Substitutions in a minibinder against a Rhodobacterales response regulator

An isoleucine directly after a proline stood out in the target site, its branched side chain lodged between the first two helices of a 67-residue minibinder. The target was a two-component response regulator from Rhodobacterales, or possibly one domain of it. All structures and outcomes reported here were predicted by a model, and none was measured in an experiment.

Target sequence: MARILIADDDPSYHQAFYAAVEVLGHEAVGVASSDKVVPALKEQRFDILFLDVLMPGGGAISTIHAVRAVDADLPIVIITGNAAVFDSPIVSEGLRMAQARVPKTAGLDDLRRVIDDLLA

Starting binder sequence: SSQKEIDLEMARIYLDEIVAGGIPADFALELIKKIIDFLEKNYPDNPEAKDIIKRLKEAEKKIKAAQ

This is the structural model for those sequences.
């Protein structure tokens, strides 16, 4: 139903993410570095971007701005393996242009809720 | 990691991203101001925070001069 881009440098997380969104009735494509995000968006149409906050190949702030230069409306979800990062006001200020934040430990129900809200 | 360690690590990551020049100038200037205000309020005597603040002020000056 939706096509989702996941940007994360962990191949195991890619496989877990693909399986989760397929159960939810969606499909996902993965990139392993931030500098591959915009090229992927230009190659295919996507409905949501999931972006790891600490991925190599460029910072998350510059990636979000580069994405907005090519797609003003694409929902962006920030992910992290360390949910305590989301408690930092500095992180909130740097990533304020993102639409949601989800820990990598999120279960299927949490992912469904976030995706459904963004596609509504 | 403690909340201080996370805050300082993220401030350094954002400083590096600002210095690299991939962030629009207006967003970078606003972010610099907010990080400095936060570090001065919460970690005023921390040597690492003071160093980050100094480097953020240097970056702010360069961005303003380029505008």
């Amino acid at each position: 139903m939706a096509r989702i881009l996941i940007a994360d440098d962990d191949p195991s997380y890619h496989q877990a993410f693909y399986a989760a969104v397929e159960v939810l009735g969606h499909e996902a494509v993965g990139v392993a570095s931030s500098d591959k995000v915009v090229p992927a968006l230009k190659e295919q149409r996507f409905d949501i971007l999931f972006l790891d906050v600490l991925m190599p190949g460029g910072g998350a702030i510059s990636t979000i701005h580069a994405v907005r230069a090519v797609d003003a409306d694409l929902p962006i979800v920030i992910i992290t393996g360390n949910a305590a990062v989301f408690d930092s006001p500095i992180v909130s200020e740097g990533l304020r242009m993102a639409q949601a934040r989800v820990p990598k430990t999120a279960g299927l129900d949490d992912l469904r809720r976030v995706i459904d809200d963004l596609l509504a | 990691s403690s909340q201080k360690e996370i805050d300082l690590e993220m401030a350094r990551i954002y400083l590096d991203e600002i210095v690299a020049g991939g962030i629009p100038a207006d967003f970078a200037l606003e972010l610099i101001k907010k990080i400095i205000d936060f570090l001065e309020k919460n970690y005023p005597d921390n040597p690492e925070a003071k160093d980050i603040i100094k480097r953020l002020k240097e970056a702010e000056k360069k961005i303003k001069a380029a505008q």

That isoleucine, Ile90, shared a nonpolar surface with target Leu54, Ile61 and Val91, bordered by His65, Glu93 and Arg96. Residues cited from 53 upward belong to the target, and lower numbers to the binder. Each mutant was made from the incumbent, the best design so far, and compared with it.

1. Glu17→Trp in helix 1 and Lys34→His in helix 2 made predicted affinity fall sharply. Glu17 had hydrogen-bonded to the target backbone from Ala60 to Ser62, and Lys34 had formed a salt bridge with Glu93. The mutant could not be placed reliably, so the loss of either polar link was only a plausible cause.

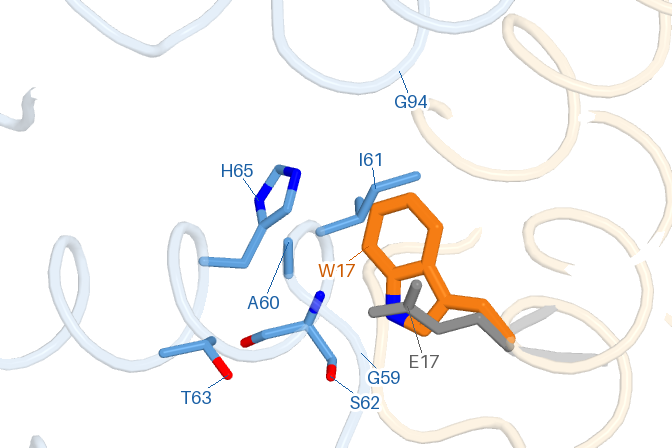
Glu17→Trp is laid onto the earlier pose near target Ala60, Ile61 and Ser62, with the old side chain gray, the new one orange and target residues blue. These views use one predicted model apiece and draw its polar contacts as dashes; only those that persist from model to model count as bonds in the text.

2. With Tyr14→Arg in helix 1 and Phe27→Met in helix 2, predicted binding was much weaker. Tyr14 had lain against target Ile61, Ile90, Val91 and Gly94, and Phe27 against Ile61, His65, Arg96 and Met97. No dependable complex emerged. Burying a charge at position 14 may have been costly, as may losing the ring at 27.

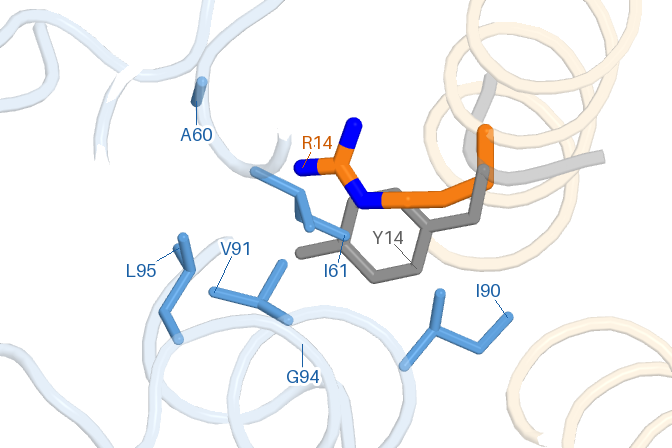
Tyr14→Arg is shown with target Ile61, Ile90, Val91 and Gly94.

3. Tyr14→Trp increased predicted affinity, and this mutant became the incumbent. The indole kept the tyrosine's packing partners and also reached target Val53 and Leu95, while the hydrogen bond moved from the backbone of Val91 to that of Ile90. The larger ring probably filled this hydrophobic pocket more completely.

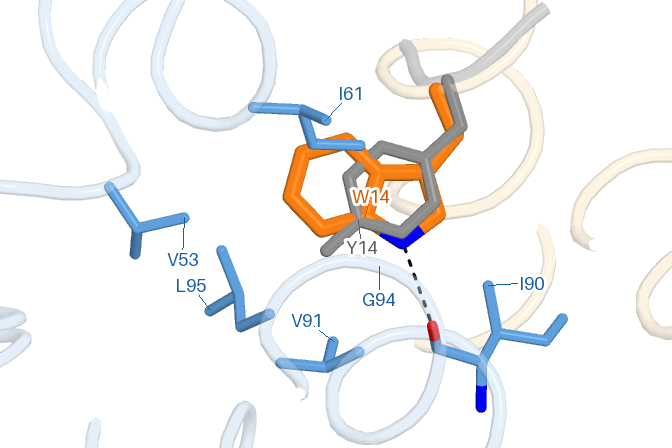
Tyr14→Trp appears among target Val53, Ile61, Ile90, Val91 and Leu95.

4. The predicted effect of Met10→Phe with Trp14→Thr, both in helix 1, was negative. Thr14 reached only target Ile61. Phe10 left the methionine's partners Leu54 and Val85 and took over much of the tryptophan's pocket, apparently without making up for the missing indole and its hydrogen bond.

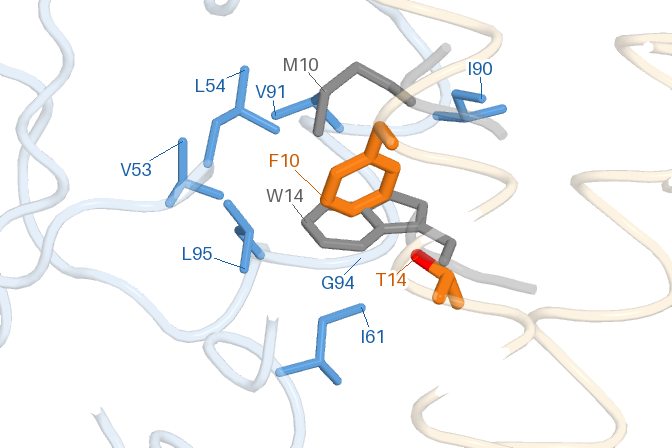
Met10→Phe and Trp14→Thr are shown with target Val53, Leu54, Ile61 and Ile90.

5. Ala11→Gly in helix 1 left predicted affinity essentially unchanged and was not retained. The alanine's contact with target Ile90 all but vanished, while binder Leu39 gained one, suggesting that the methyl group was dispensable.

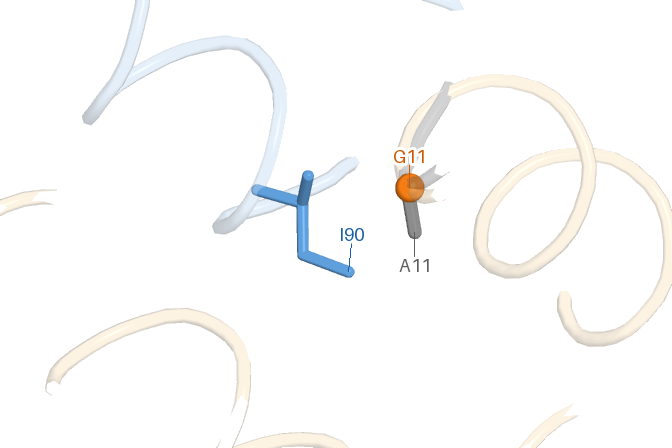
Ala11→Gly is shown beside target Ile90.

6. Pro24→Asp in the loop and Phe27→Asn were predicted to diminish binding greatly. Both original residues had rested on target His65, and Phe27 also on Ile61 and Arg96. Small polar groups would probably cover that surface poorly, although the mutant's position was too uncertain to confirm this.

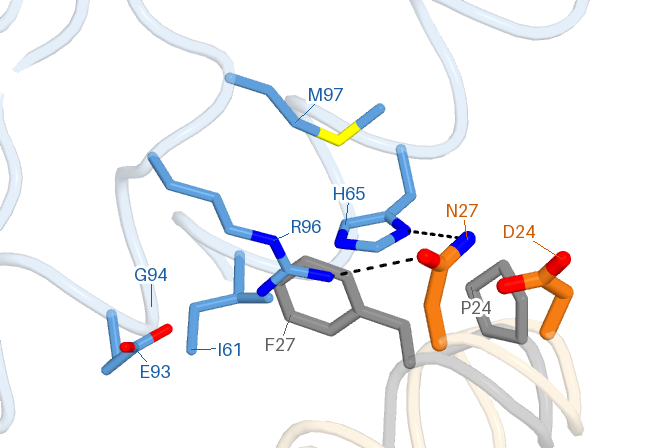
Pro24→Asp and Phe27→Asn appear with target Ile61, His65 and Arg96.

7. After Ala11→Tyr and Lys34→Arg, predicted affinity decreased steeply. Ala11 had sat against target Ile90, where a tyrosine might not fit, whereas arginine could in principle have preserved the salt bridge to Glu93. Without a trustworthy model of the complex, neither substitution could be singled out.

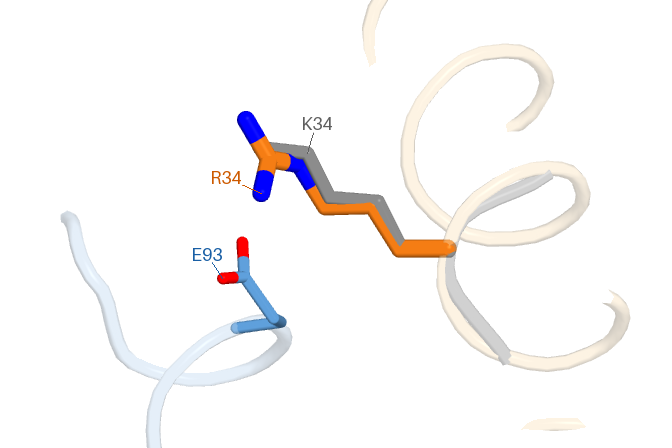
Lys34→Arg is laid onto the earlier pose beside target Glu93.

8. Glu9→Lys in helix 1 had a neutral predicted effect, and the incumbent stood. Neither side chain made lasting contact with the target, which probably explains why the charge reversal was tolerated.

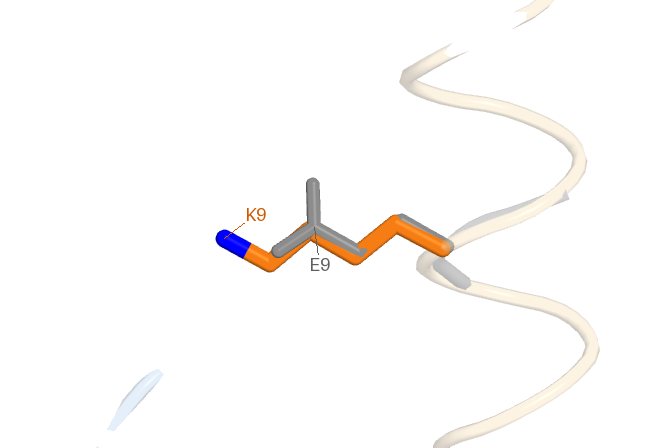
Glu9→Lys is shown with no target residue near enough to draw.

9. Ser2→Asn near the amino terminus and Met10→Phe were predicted to boost binding greatly, and both were carried forward. Position 2 had no persistent target contact before or after. Phe10 kept the methionine's contacts with Leu54, Val85 and Val91 and took over Val53 from Trp14. The ring was the likelier contributor, though it was not tested alone. Comparison with mutant 4 suggested that it served best beside the tryptophan.

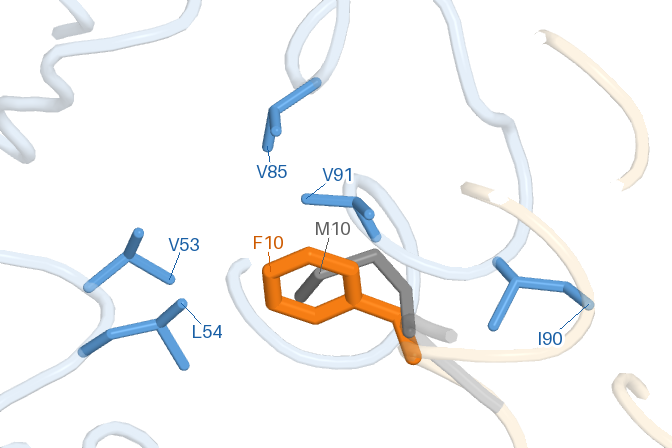
Met10→Phe appears among target Val53, Leu54, Val85 and Val91.

10. Glu30→Phe with Leu31→Met, both in helix 2, gave far weaker predicted binding. The salt bridge from Glu30 to target Arg96 disappeared, and the phenylalanine only grazed Glu93 and Arg96. Met31 kept the leucine's contacts with Glu93 and Gly94, but Trp14 lost Val91 and Leu95. Both the broken charge pair and the looser pocket may have mattered.

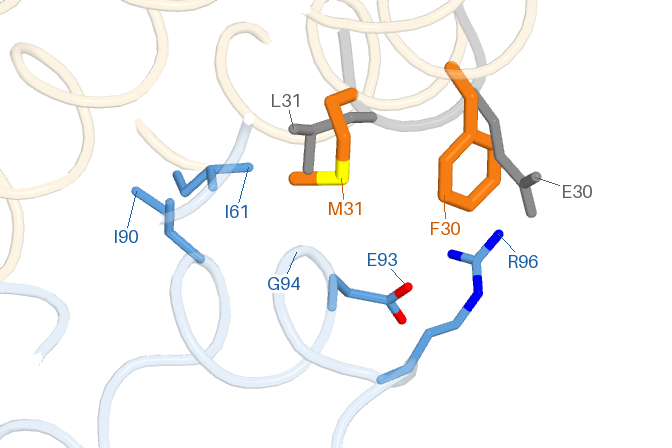
Glu30→Phe and Leu31→Met are shown with target Glu93, Gly94 and Arg96.

11. For Trp14→Asp, the predicted effect was strongly negative. Aspartate touched only target Ile61, giving up the rest of the pocket and the hydrogen bond to Ile90. A short, charged side chain, costly to strip of water, seemed ill suited to these nonpolar surroundings.

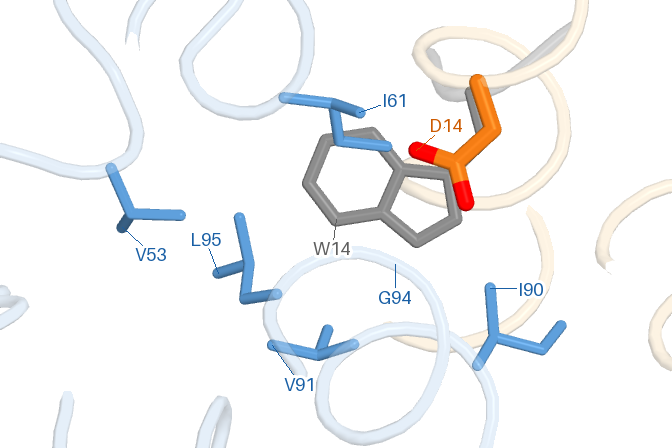
Trp14→Asp appears with target Ile61, Ile90, Val91 and Leu95.

12. When Glu17→Ala was combined with Phe27→Asp, predicted affinity fell. Ala17 met only target Gly58 and made none of the glutamate's hydrogen bonds. Asp27 kept His65 and gained a salt bridge to Arg96 but lost Ile61 and Met97. The new charge pair apparently could not repay the combined losses.

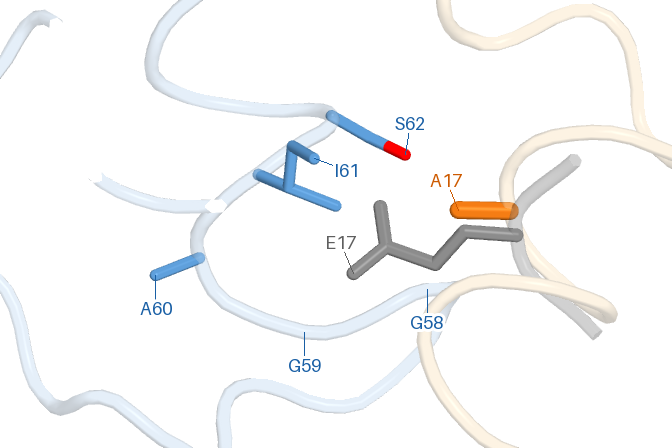
Glu17→Ala is shown along the target segment from Gly58 to Ser62.

13. Ile6→Tyr in helix 1 and Phe27→Ile brought a large decrease in predicted affinity. Tyr6 stayed on target Ala84 and Val85 and added a hydrogen bond to Asn82, whereas Ile27 retained only His65. As in mutant 12, binder Leu31 lost Gly94 and Ile35 lost Ile90, hinting that Phe27 had helped to seat helix 2. A cost from Tyr6 could not be excluded.

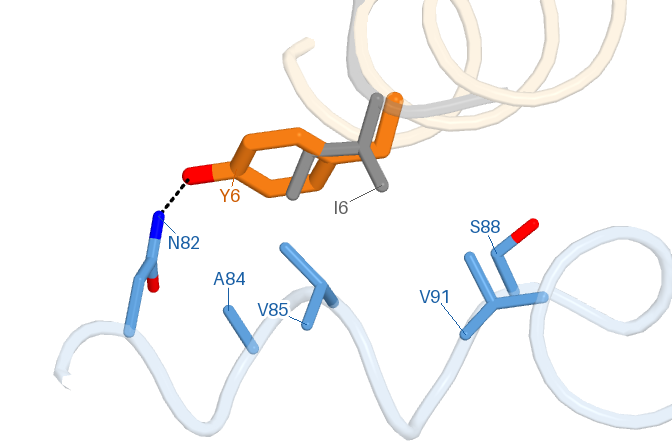
Ile6→Tyr appears with target Asn82, Ala84 and Val85.

14. Glu17→Leu made predicted binding much weaker, and the model settled on no convincing arrangement. The glutamate had bonded to the Ser62 side chain and the backbone from Ala60 to Ser62, at the start of a target helix. Such helix ends expose amide groups that suit a carboxylate, and leucine presumably left them unsatisfied.

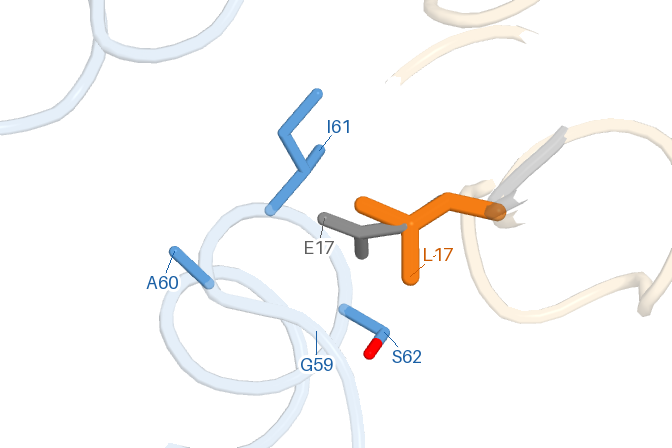
Glu17→Leu is laid onto the earlier pose near target Gly59, Ala60, Ile61 and Ser62.

15. With Pro24→Leu, predicted affinity held level, so the proline stayed. Leucine still rested on target His65 and added a backbone hydrogen bond to it, and binder Ile23 also reached that histidine. These extra contacts did not explain the flat outcome.

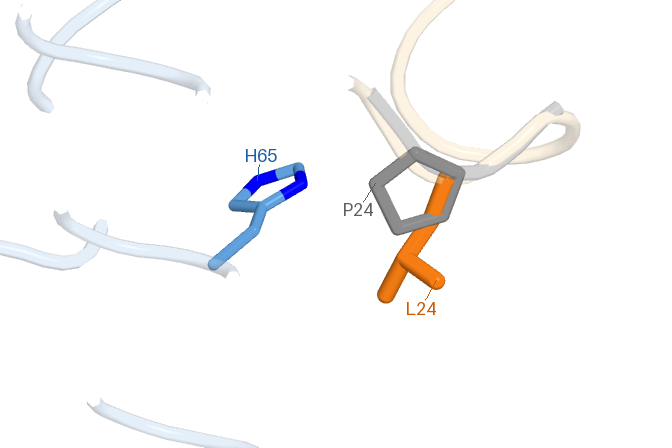
Pro24→Leu is shown beside target His65.

16. Trp14→Ile together with Ile35→Val in helix 2 was predicted to diminish binding severely. Val35 still met target Ile90, but Ile14 reached nothing beyond that residue. Phe10 shifted toward Ile61, Ile90 and Leu95 and abandoned Leu54 and Val85, as in mutant 4. One ring apparently could not cover both parts of the surface.

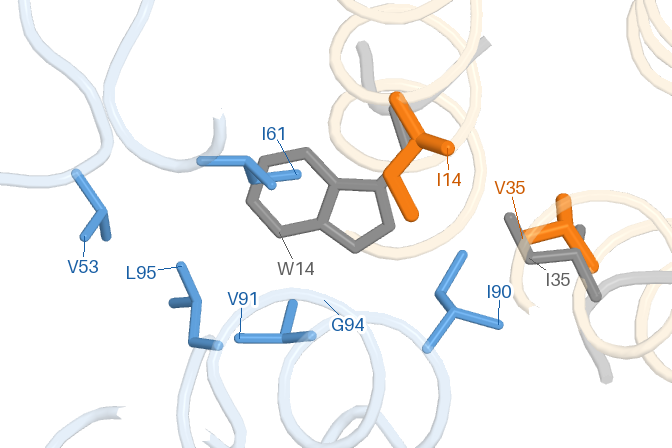
Trp14→Ile and Ile35→Val appear with target Ile61, Ile90, Val91 and Leu95.

17. Gly22→Arg and Pro24→Val, both in the loop, made no appreciable difference to predicted binding and were not kept. Like the glycine, Arg22 only brushed the target, while Val24 engaged His65 as Leu24 had. This edge of the interface seemed permissive.

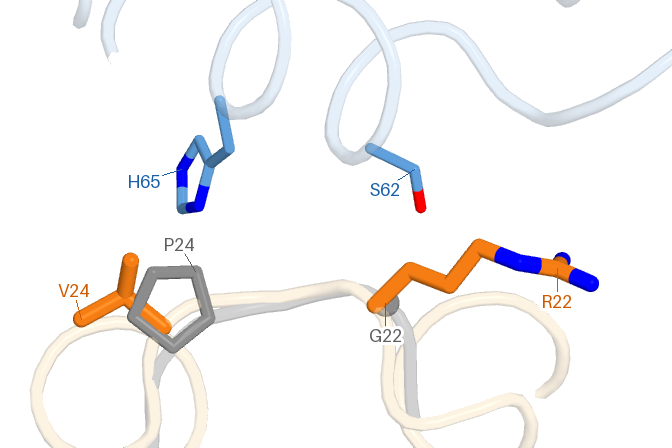
Gly22→Arg and Pro24→Val are shown with target Ser62 and His65.

The best design overall was mutant 9, carrying Ser2→Asn, Met10→Phe and Tyr14→Trp. Its predicted binding was far stronger than that of the starting design, and its interface was modelled with confidence.

Final binder sequence: SNQKEIDLEFARIWLDEIVAGGIPADFALELIKKIIDFLEKNYPDNPEAKDIIKRLKEAEKKIKAAQ

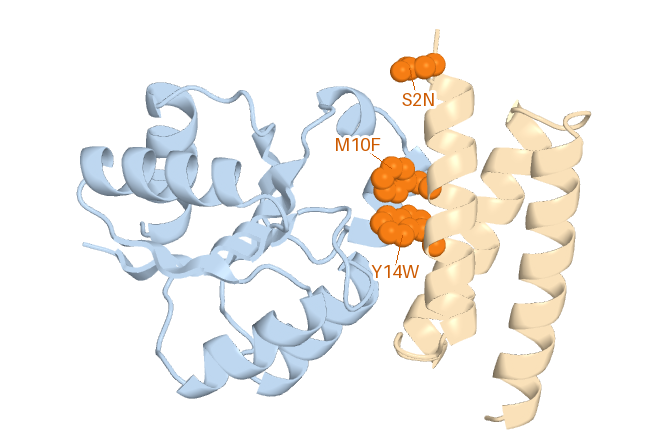
The whole final complex is shown with the target pale blue, the binder pale orange and the side chains that differ from the start as orange spheres.

Taken together, the predictions favored two aromatic residues on binder helix 1: tryptophan at 14, in the pocket lined by target Ile61, Ile90, Val91, Gly94 and Leu95, and probably phenylalanine at 10, over Val53, Leu54 and Val85. They also favored glutamate at 17 to cap the target helix beginning at Ala60. On helix 2, where the evidence came only from paired substitutions, they supported keeping phenylalanine at 27, Glu30 opposite Arg96 and Lys34 opposite Glu93. Positions 9 and 22 tolerated change, as did 11 when it stayed small and 24 when it stayed nonpolar. The changes to avoid, by these predictions, were smaller or charged residues at 14, nonpolar residues at 17 and, less certainly, bulk at 11 or loss of the ring at 27 or the charge at 30.